# Design review: a minibinder for a Blautia hansenii DUF551 protein

The target is the DUF551 domain-containing protein from Blautia hansenii.

Target sequence: MNVLEKILEEIKEATFQEDAPIYMGDMEVDGYVRASRIEEIIRSHMDDGSKSDWIPCSERLPEKPVFGEDSYIVQTNNIITPFSAFWDGEEWTDVSDDKVKGVIAWQPLPKRYKGK

Starting binder: NEKSASPEMRQAVKEVIDEVKKKLGIKNLRITPVFEGGVWIVEIELDGEVYIVIFEVRDPSDIEDNKKRLGRQLYRGVKNKFPEKFEKAAAAQ

Predicted complex (target, then binder):
């Protein structure tokens, strides 16, 4: 769950809702929450967007791909820079089909950039 | 450089291509191999668009390893060039 989804969940949990319609004057609203509470929730997450969700290989490996292989960002124990590698359900490989040794953690690729 | 591929390797390439096409089930996907200059030049074509895979045999006696590596390269090529068709085919599984 990314940072924005966490913020939305917390706002939703903090929002007062009732079984009957809620009105503010003539306007029907689906709930209400204090603006100060929204600010508090947002501020509590302001650093989370810079963190990545690594999955240790010791905890779990990716699922077997439907076809061929899937791509992930990996961290190895001998190269400090994370890089992309392929997982075929049994082993990690690079673009040359050589085994990538020492993979200790992985995470999903970022979404493809769709610039103008 | 070899002037021609071995009959065994030629059969293995055909089997991999047939399997990849069958598993993906993408209508009108064409995959055409040519052995030239010591490597396999494999053309993946769909909707007038072409993607070329260059595949180099390593140990020619290890037919299963070569088939596995070629299969990876072909799925990768289809995914890279035709990502929407690839994802649709995967979702249909």
């Amino acid at each position: 769950m990314n940072v924005l989804e966490k913020i939305l969940e917390e706002i939703k949990e903090a929002t007062f809702q009732e079984d009957a319609p809620i009105y503010m004057g003539d306007m029907e609203v689906d709930g209400y929450v204090r603006a100060s509470r929204i600010e508090e929730i947002i501020r509590s997450h302001m650093d989370d967007g810079s963190k990545s969700d690594w999955i240790p290989c010791s905890e779990r490996l990716p699922e077997k791909p439907v076809f061929g292989e899937d791509s992930y960002i990996v961290q190895t124990n001998n190269i400090i820079t994370p890089f992309s590698a392929f997982w075929d359900g049994e082993e990690w490989t690079d673009v040359s089909d050589d085994k990538v040794k020492g993979v200790i953690a992985w995470q999903p690729l970022p979404k493809r950039y769709k610039g103008k | 450089n070899e002037k021609s591929a071995s009959p065994e390797m030629r059969q293995a390439v055909k089997e991999v291509i047939d399997e990849v096409k069958k598993k993906l089930g993408i209508k009108n996907l064409r995959i055409t191999p040519v052995f030239e200059g010591g490597v396999w030049i494999v053309e993946i074509e769909l909707d007038g668009e072409v993607y070329i895979v260059i595949f180099e045999v390593r140990d020619p006696s290890d037919i299963e390893d070569n088939k596995k590596r070629l299969g990876r390269q072909l799925y990768r090529g289809v995914k890279n060039k035709f990502p929407e068709k690839f994802e649709k085919a995967a979702a249909a599984q």

Nothing here comes from an experiment: every structure and every effect on binding is a model's prediction.

## Round 1: K23W/A90I

Binder Lys23, in helix 1, lies against target Phe67, while binder Ala90, in helix 3, touches target Val66 and Phe67. In silico, K23W/A90I should lower affinity sharply. No reliable complex emerges, perhaps because the bulkier side chains crowd this target loop. The starting design remains the template.

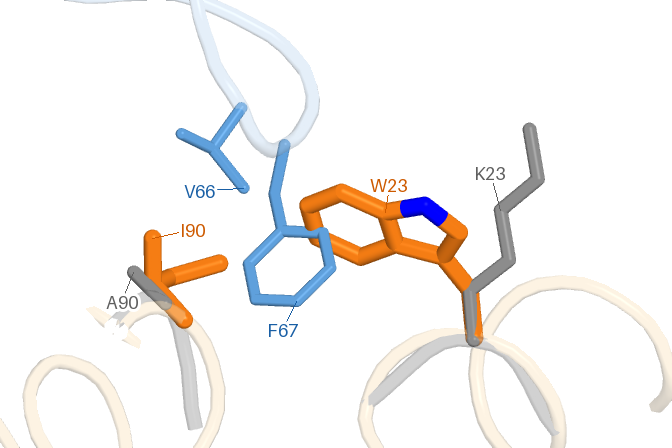
K23W/A90I overlaid on the template's pose near target Val66 and Phe67, with old side chains gray, new ones orange and target residues blue. Throughout, dashed lines are the polar contacts of just the one model drawn; a bond that most other predictions lack is treated as absent in the text.

## Round 2: K23R

Binder Lys23, resting on target Phe67, now becomes arginine. K23R is expected to leave affinity essentially intact. Arg23 keeps that contact and adds a hydrogen bond to the backbone of target Val66, which evidently brings no clear benefit. The template is unchanged.

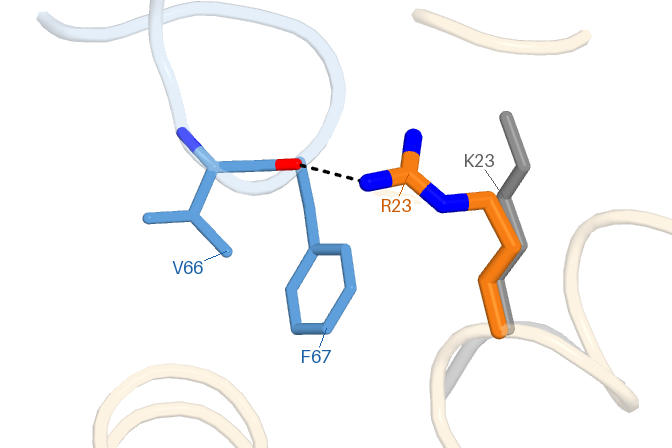
K23R beside target Val66 and Phe67.

## Round 3: Q73R/Y75F

In binder helix 2, Gln73 hydrogen-bonds to target Asp97, and Tyr75 sits against target Phe67 and Gly68. Q73R/Y75F probably leaves the binder holding the target more tightly. Arg73 lies against Asp97 and forms a salt bridge with it, while Phe75 keeps the tyrosine's contacts. Either charge pairing or a less polar ring could be responsible. This variant becomes the template.

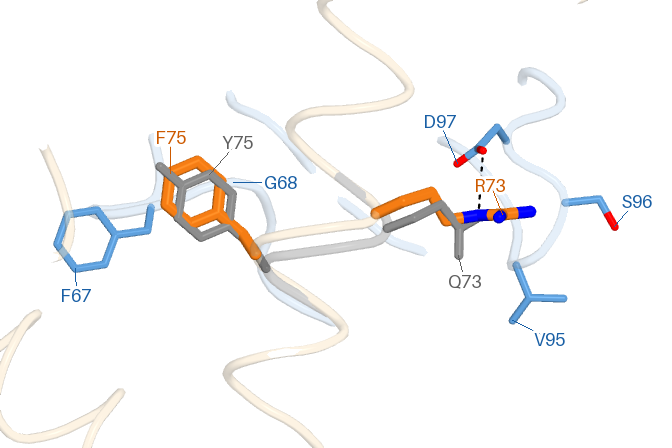
Q73R/Y75F with target Phe67, Gly68 and Asp97.

## Round 4: R69N

In the template, Arg69 of helix 2 both touches and forms a salt bridge with target Asp97. For the R69N variant, the interface is predicted to bind worse. Asn69 still reaches Asp97, but its neutral amide cannot make the salt bridge, which suggests that charge matters here. The edit is dropped.

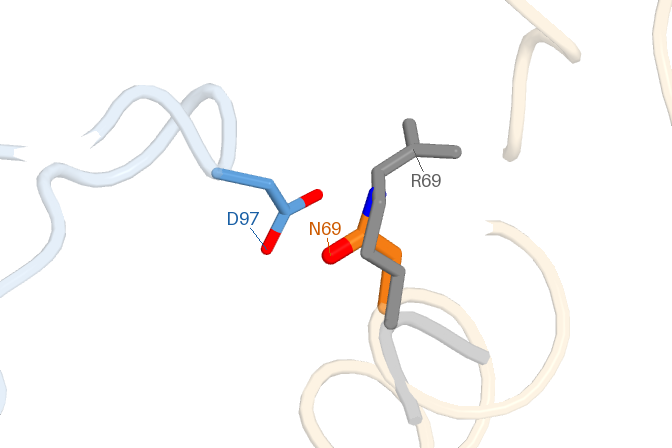
R69N next to target Asp97.

## Round 5: R76Q

Binder Arg76, in helix 2, forms salt bridges with target Glu69 and Asp97, rests on target Phe86 and hydrogen-bonds to the backbone of target Val95. In silico, R76Q should weaken binding greatly. The variant has no dependable pose. Glutamine likely lacks the reach and charge to tie these parts of the target together, and the template keeps Arg76.

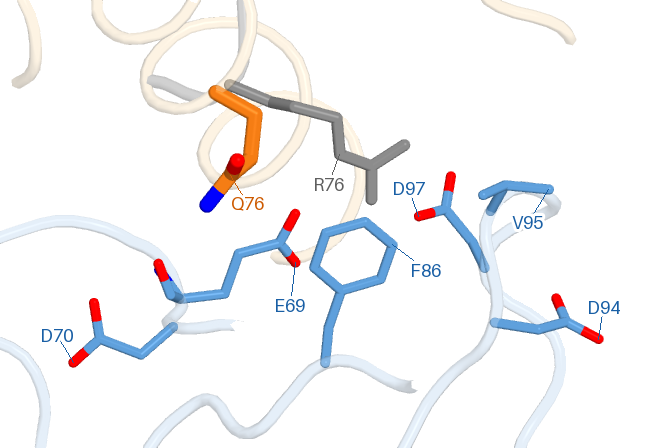
R76Q superposed on the template's pose, with target Glu69, Phe86, Val95 and Asp97.

## Round 6: L24T

Binder Leu24, in helix 1, makes a hydrophobic contact with target Phe67. L24T is expected to cost a great deal of affinity. The binder cannot be placed with confidence, plausibly because threonine is too short and polar to cover the ring and is less suited to a helix. Leu24 stays.

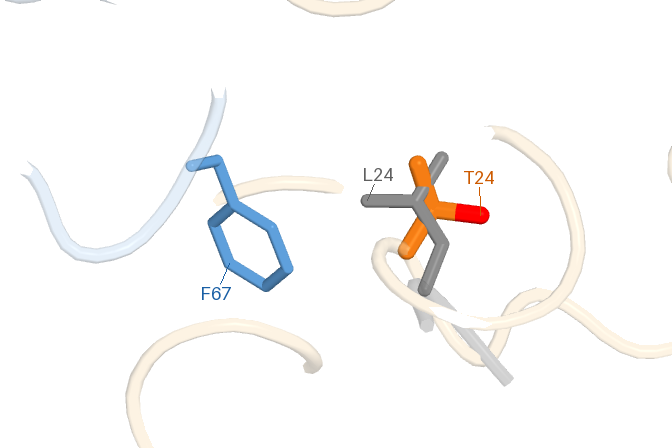
L24T beside target Phe67.

## Round 7: F75Q/K79Q/F86V

In helix 2, binder Phe75 touches target Phe67 and Gly68, and binder Lys79 pairs with target Asp70. The binder's own Phe86, in helix 3, also meets target Phe67. F75Q/K79Q/F86V probably makes binding far weaker. No credible pose results. Stripping aromatic cover from Phe67 is a likely cause, though the lost charge may contribute. The template stands.

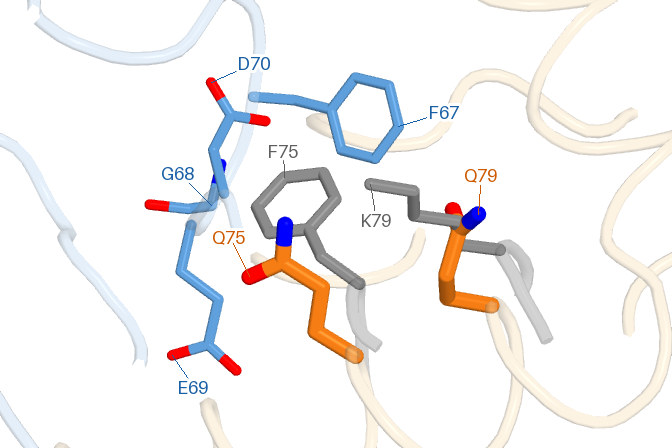
F75Q and K79Q with target Phe67, Gly68 and Asp70.

## Round 8: R72A/K79M

Binder Arg72, in helix 2, forms salt bridges with target Glu69, Asp88 and Glu91, and binder Lys79 forms one with target Asp70. For the R72A/K79M variant, the modelled interface binds worse.

Ala72 retains only a contact with Glu69, and Met79 has no lasting partner. Binder Lys68 also loses its salt bridge to target Glu90, and binder Arg73 no longer lies against target Asp97. Removing positive charge from an acidic surface likely explains the decline, although the edits' shares are unknown. Neither is kept.

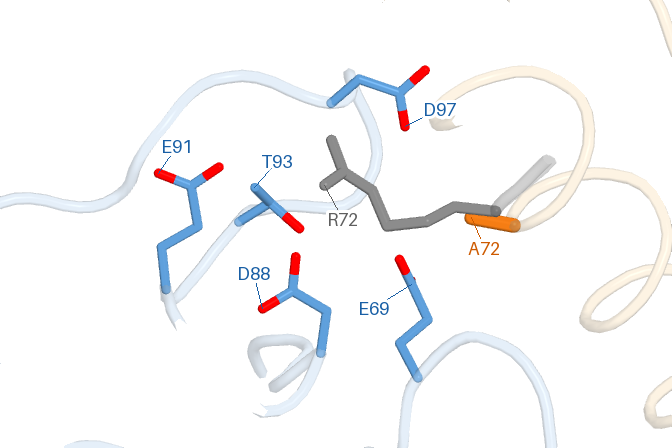
R72A facing target Glu69, Asp88 and Glu91.

## Round 9: R72K

Binder Arg72, which pairs with target Glu69, Asp88 and Glu91, becomes lysine. In silico, R72K should raise affinity. Lys72 lies along target Gly68, Glu69 and Asp88, with a salt bridge to Asp88 alone, and binder Arg69 loses its close packing with target Asp97. These contacts do not readily explain the gain, though the slimmer side chain may fit better. The variant is the new template.

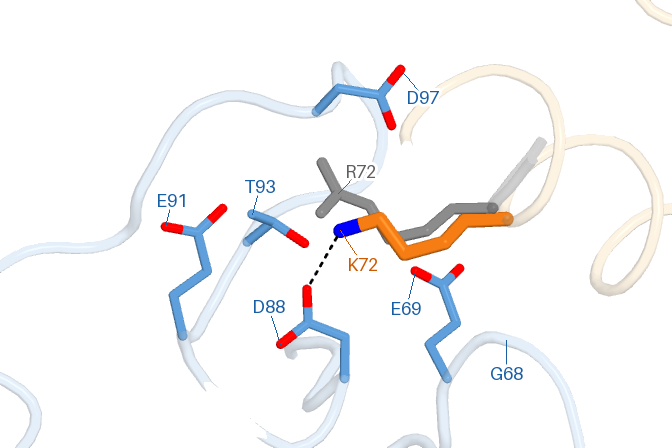
R72K among target Gly68, Glu69, Asp88 and Glu91.

## Round 10: K72I

Binder Lys72 runs past target Gly68 and Glu69 to pair with target Asp88. K72I is expected to reduce affinity severely. No trustworthy complex is found. A branched, uncharged side chain likely sits poorly among these carboxylates, which both lysine and arginine can complement. The template retains Lys72.

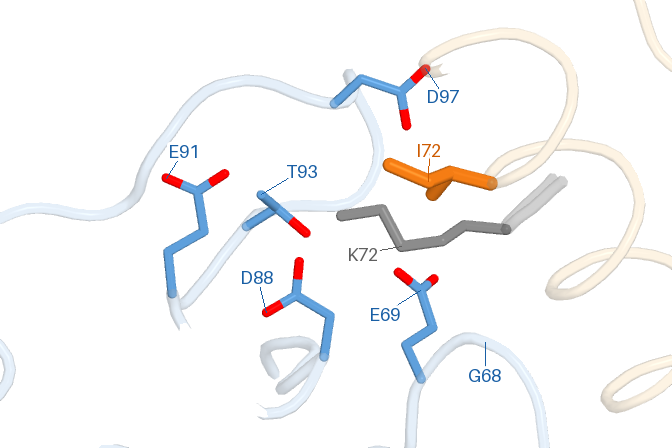
K72I with target Gly68, Glu69 and Asp88.

## Round 11: K68R/Q93I

Binder Lys68, in helix 2, forms salt bridges with target Asp88 and Glu90, and the binder's terminal Gln93 touches target Val66 and Phe67. K68R/Q93I probably leaves the binder holding on about as tightly.

Arg68 switches to target Glu91, Ile93 keeps the glutamine's contacts, and binder Arg58 gains a hydrogen bond to the backbone of target Asp97. Both edited positions seem tolerant, unless their effects cancel. The template does not change.

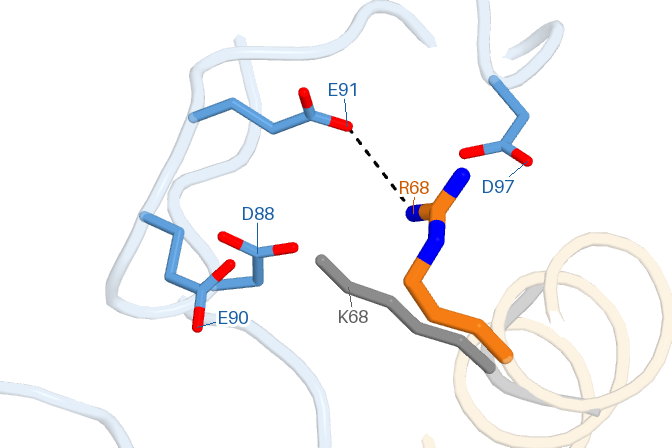
K68R near target Asp88, Glu90 and Glu91.

## Round 12: L24W/K72H/E84Q

Binder Leu24 touches target Phe67, and binder Lys72 contacts target Gly68, Glu69 and Asp88. Binder Glu84, in helix 3, has no consistent target partner. For the L24W/K72H/E84Q variant, the computed interface binds far worse. Its pose is uncertain. Tryptophan may overfill the space beside Phe67, and histidine is shorter than lysine and mostly neutral, but no edit can be singled out. All are discarded.

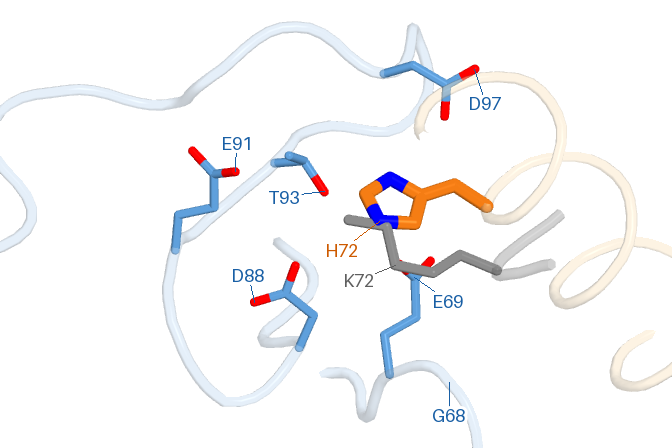
K72H with target Gly68, Glu69 and Asp88.

## Round 13: R76W

Binder Arg76 links target Glu69, Phe86, Val95 and Asp97. In silico, R76W should lower affinity substantially. The model finds no convincing way to dock it. Tryptophan could in principle stack on the target's Phe86, but like glutamine it offers the acids no charge, the likely common cause. Arg76 remains in the template.

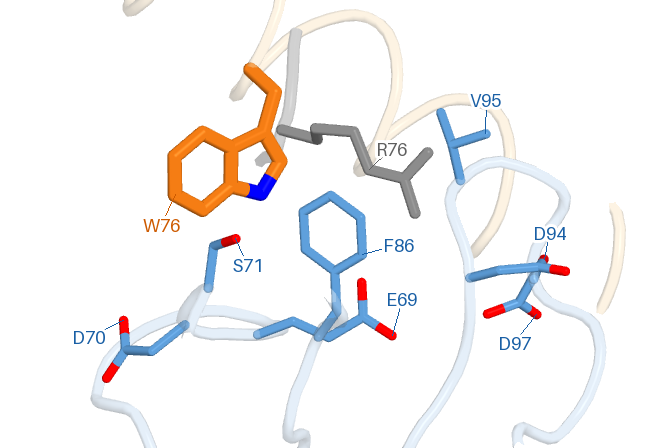
R76W amid target Glu69, Phe86, Val95 and Asp97.

## Round 14: K23R/K88A/A90K

Binder Lys23 touches target Phe67, and binder Ala90 touches target Val66 and Phe67. Binder Lys88, in helix 3, makes no persistent contact with the target. K23R/K88A/A90K is expected to raise affinity.

Arg23 again adds a hydrogen bond to the Val66 backbone, Lys90 lies against Val66 and Phe67, and Ala88 stays off the interface. Lysine's long stem may cover the loop more fully, and alanine may steady the helix. K23R alone made little difference on an earlier template, but the gain cannot be assigned to any one edit. All three enter the template.

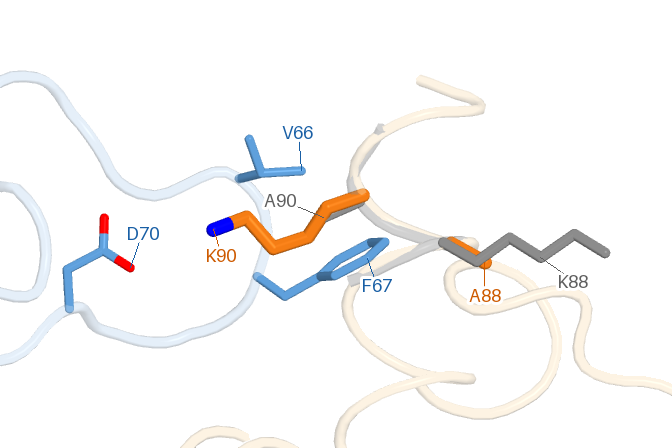
K88A and A90K, shown with target Val66, Phe67 and Asp70.

## Round 15: L24M/R58S/A89D

Binder Leu24 and Ala89, the latter in helix 3, both touch target Phe67. Binder Arg58, in a loop, pairs with target Asp98 and hydrogen-bonds to the backbone of target Ser96. L24M/R58S/A89D probably loosens binding drastically. No well-defined complex is obtained. A carboxylate beside Phe67 and the loss of Arg58's charge are both plausible causes, and methionine's own effect is unknown. The template is retained.

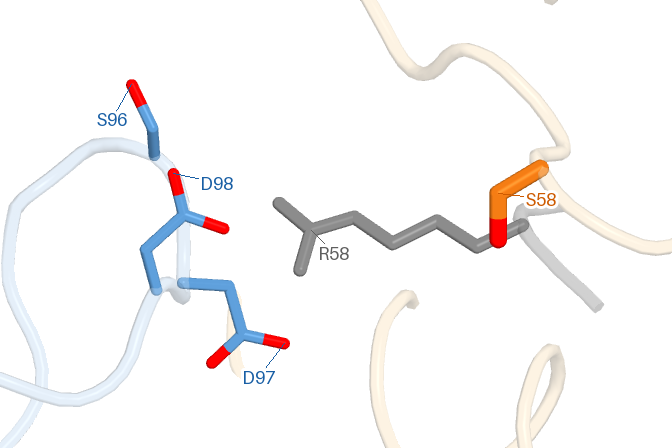
R58S near target Ser96, Asp97 and Asp98.

## Round 16: R69E/R73H/A89H

Binder Arg69 and Arg73 each form a salt bridge with target Asp97, while binder Ala89 sits against target Phe67. For the R69E/R73H/A89H variant, the interface is predicted to bind much worse. The binder's placement is unreliable. Glu69 on the binder would likely repel Asp97, His73 would do little to compensate, and His89 may crowd Phe67. None is carried forward.

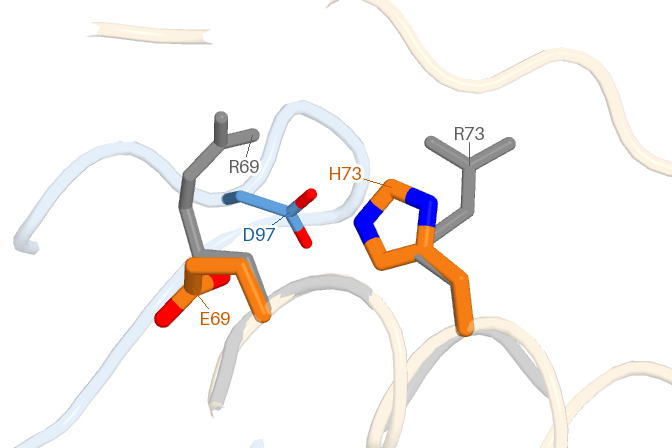
R69E and R73H laid over the template's pose beside target Asp97.

## Round 17: R23Y/R73N/R76A

Binder Arg23 contacts target Val66 and Phe67, binder Arg73 pairs with target Asp97, and binder Arg76 engages target Glu69, Phe86, Val95 and Asp97. In silico, R23Y/R73N/R76A should cut affinity steeply. No secure pose appears. Given rounds 5 and 13, losing Arg76 may be enough, though the other edits could add to the cost. The template stays as it is.

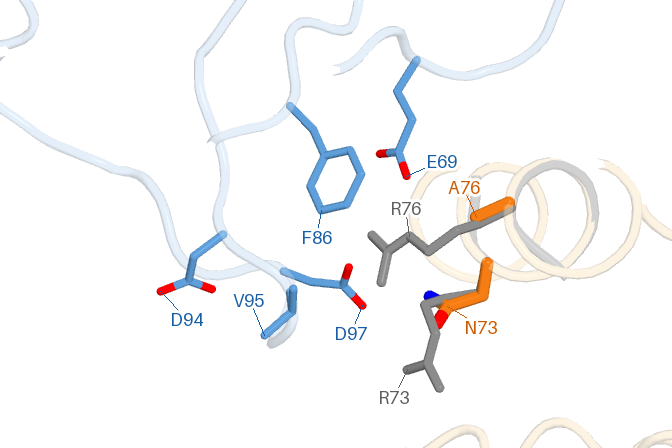
R73N and R76A placed on the template's pose, with target Glu69, Phe86, Val95 and Asp97.

## What this target wants from a binder

The best design is the template from round 14, which carries K23R/R72K/Q73R/Y75F/K88A/A90K. It has a confidently modelled interface and is predicted to bind far better than the starting design.

Final binder: NEKSASPEMRQAVKEVIDEVKKRLGIKNLRITPVFEGGVWIVEIELDGEVYIVIFEVRDPSDIEDNKKRLGKRLFRGVKNKFPEKFEAAKAAQ

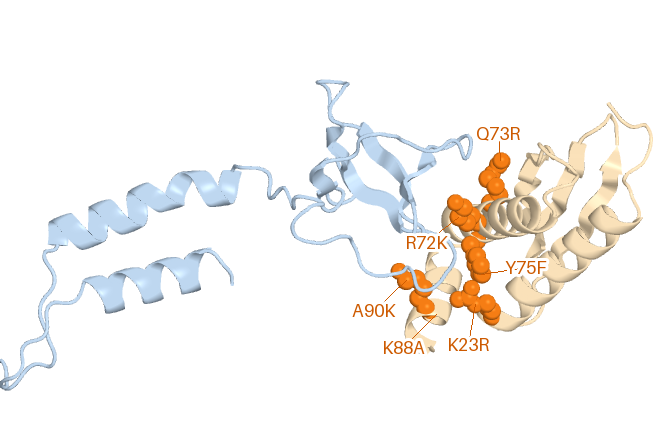
The final complex, with the target pale blue, the binder pale orange and side chains that differ from the start as orange spheres.

The predictions favor a positively charged helix 2 facing the target's acidic residues. The clearest preferences in the binder are arginine at 76, reaching target Glu69 and Asp97, arginine at 69, also paired with Asp97, and lysine at 72, paired with target Asp88. Binder Arg73 and Arg58 add salt bridges to target Asp97 and Asp98 respectively, though neither is tested alone. Binder position 68 appears to accept lysine or arginine.

They also favor close, largely nonpolar packing around target Phe67, supplied by binder Leu24, Phe75, Phe86 and Ala89. Of these, only Leu24 is tested by a single edit. Long, flexible side chains at binder positions 23, 90 and 93 complete the cover over target Val66 and Phe67.

The predictions argue against replacing Arg76, removing the charge at binder positions 69 or 72, or putting a small polar residue at 24. Less certainly, because the evidence comes from combined edits, they disfavor acids facing target Asp97 and added bulky rings or acids beside target Phe67. Fit appears to matter more than the sheer number of polar contacts: Lys72 gives up salt bridges that arginine makes, yet is predicted to bind better.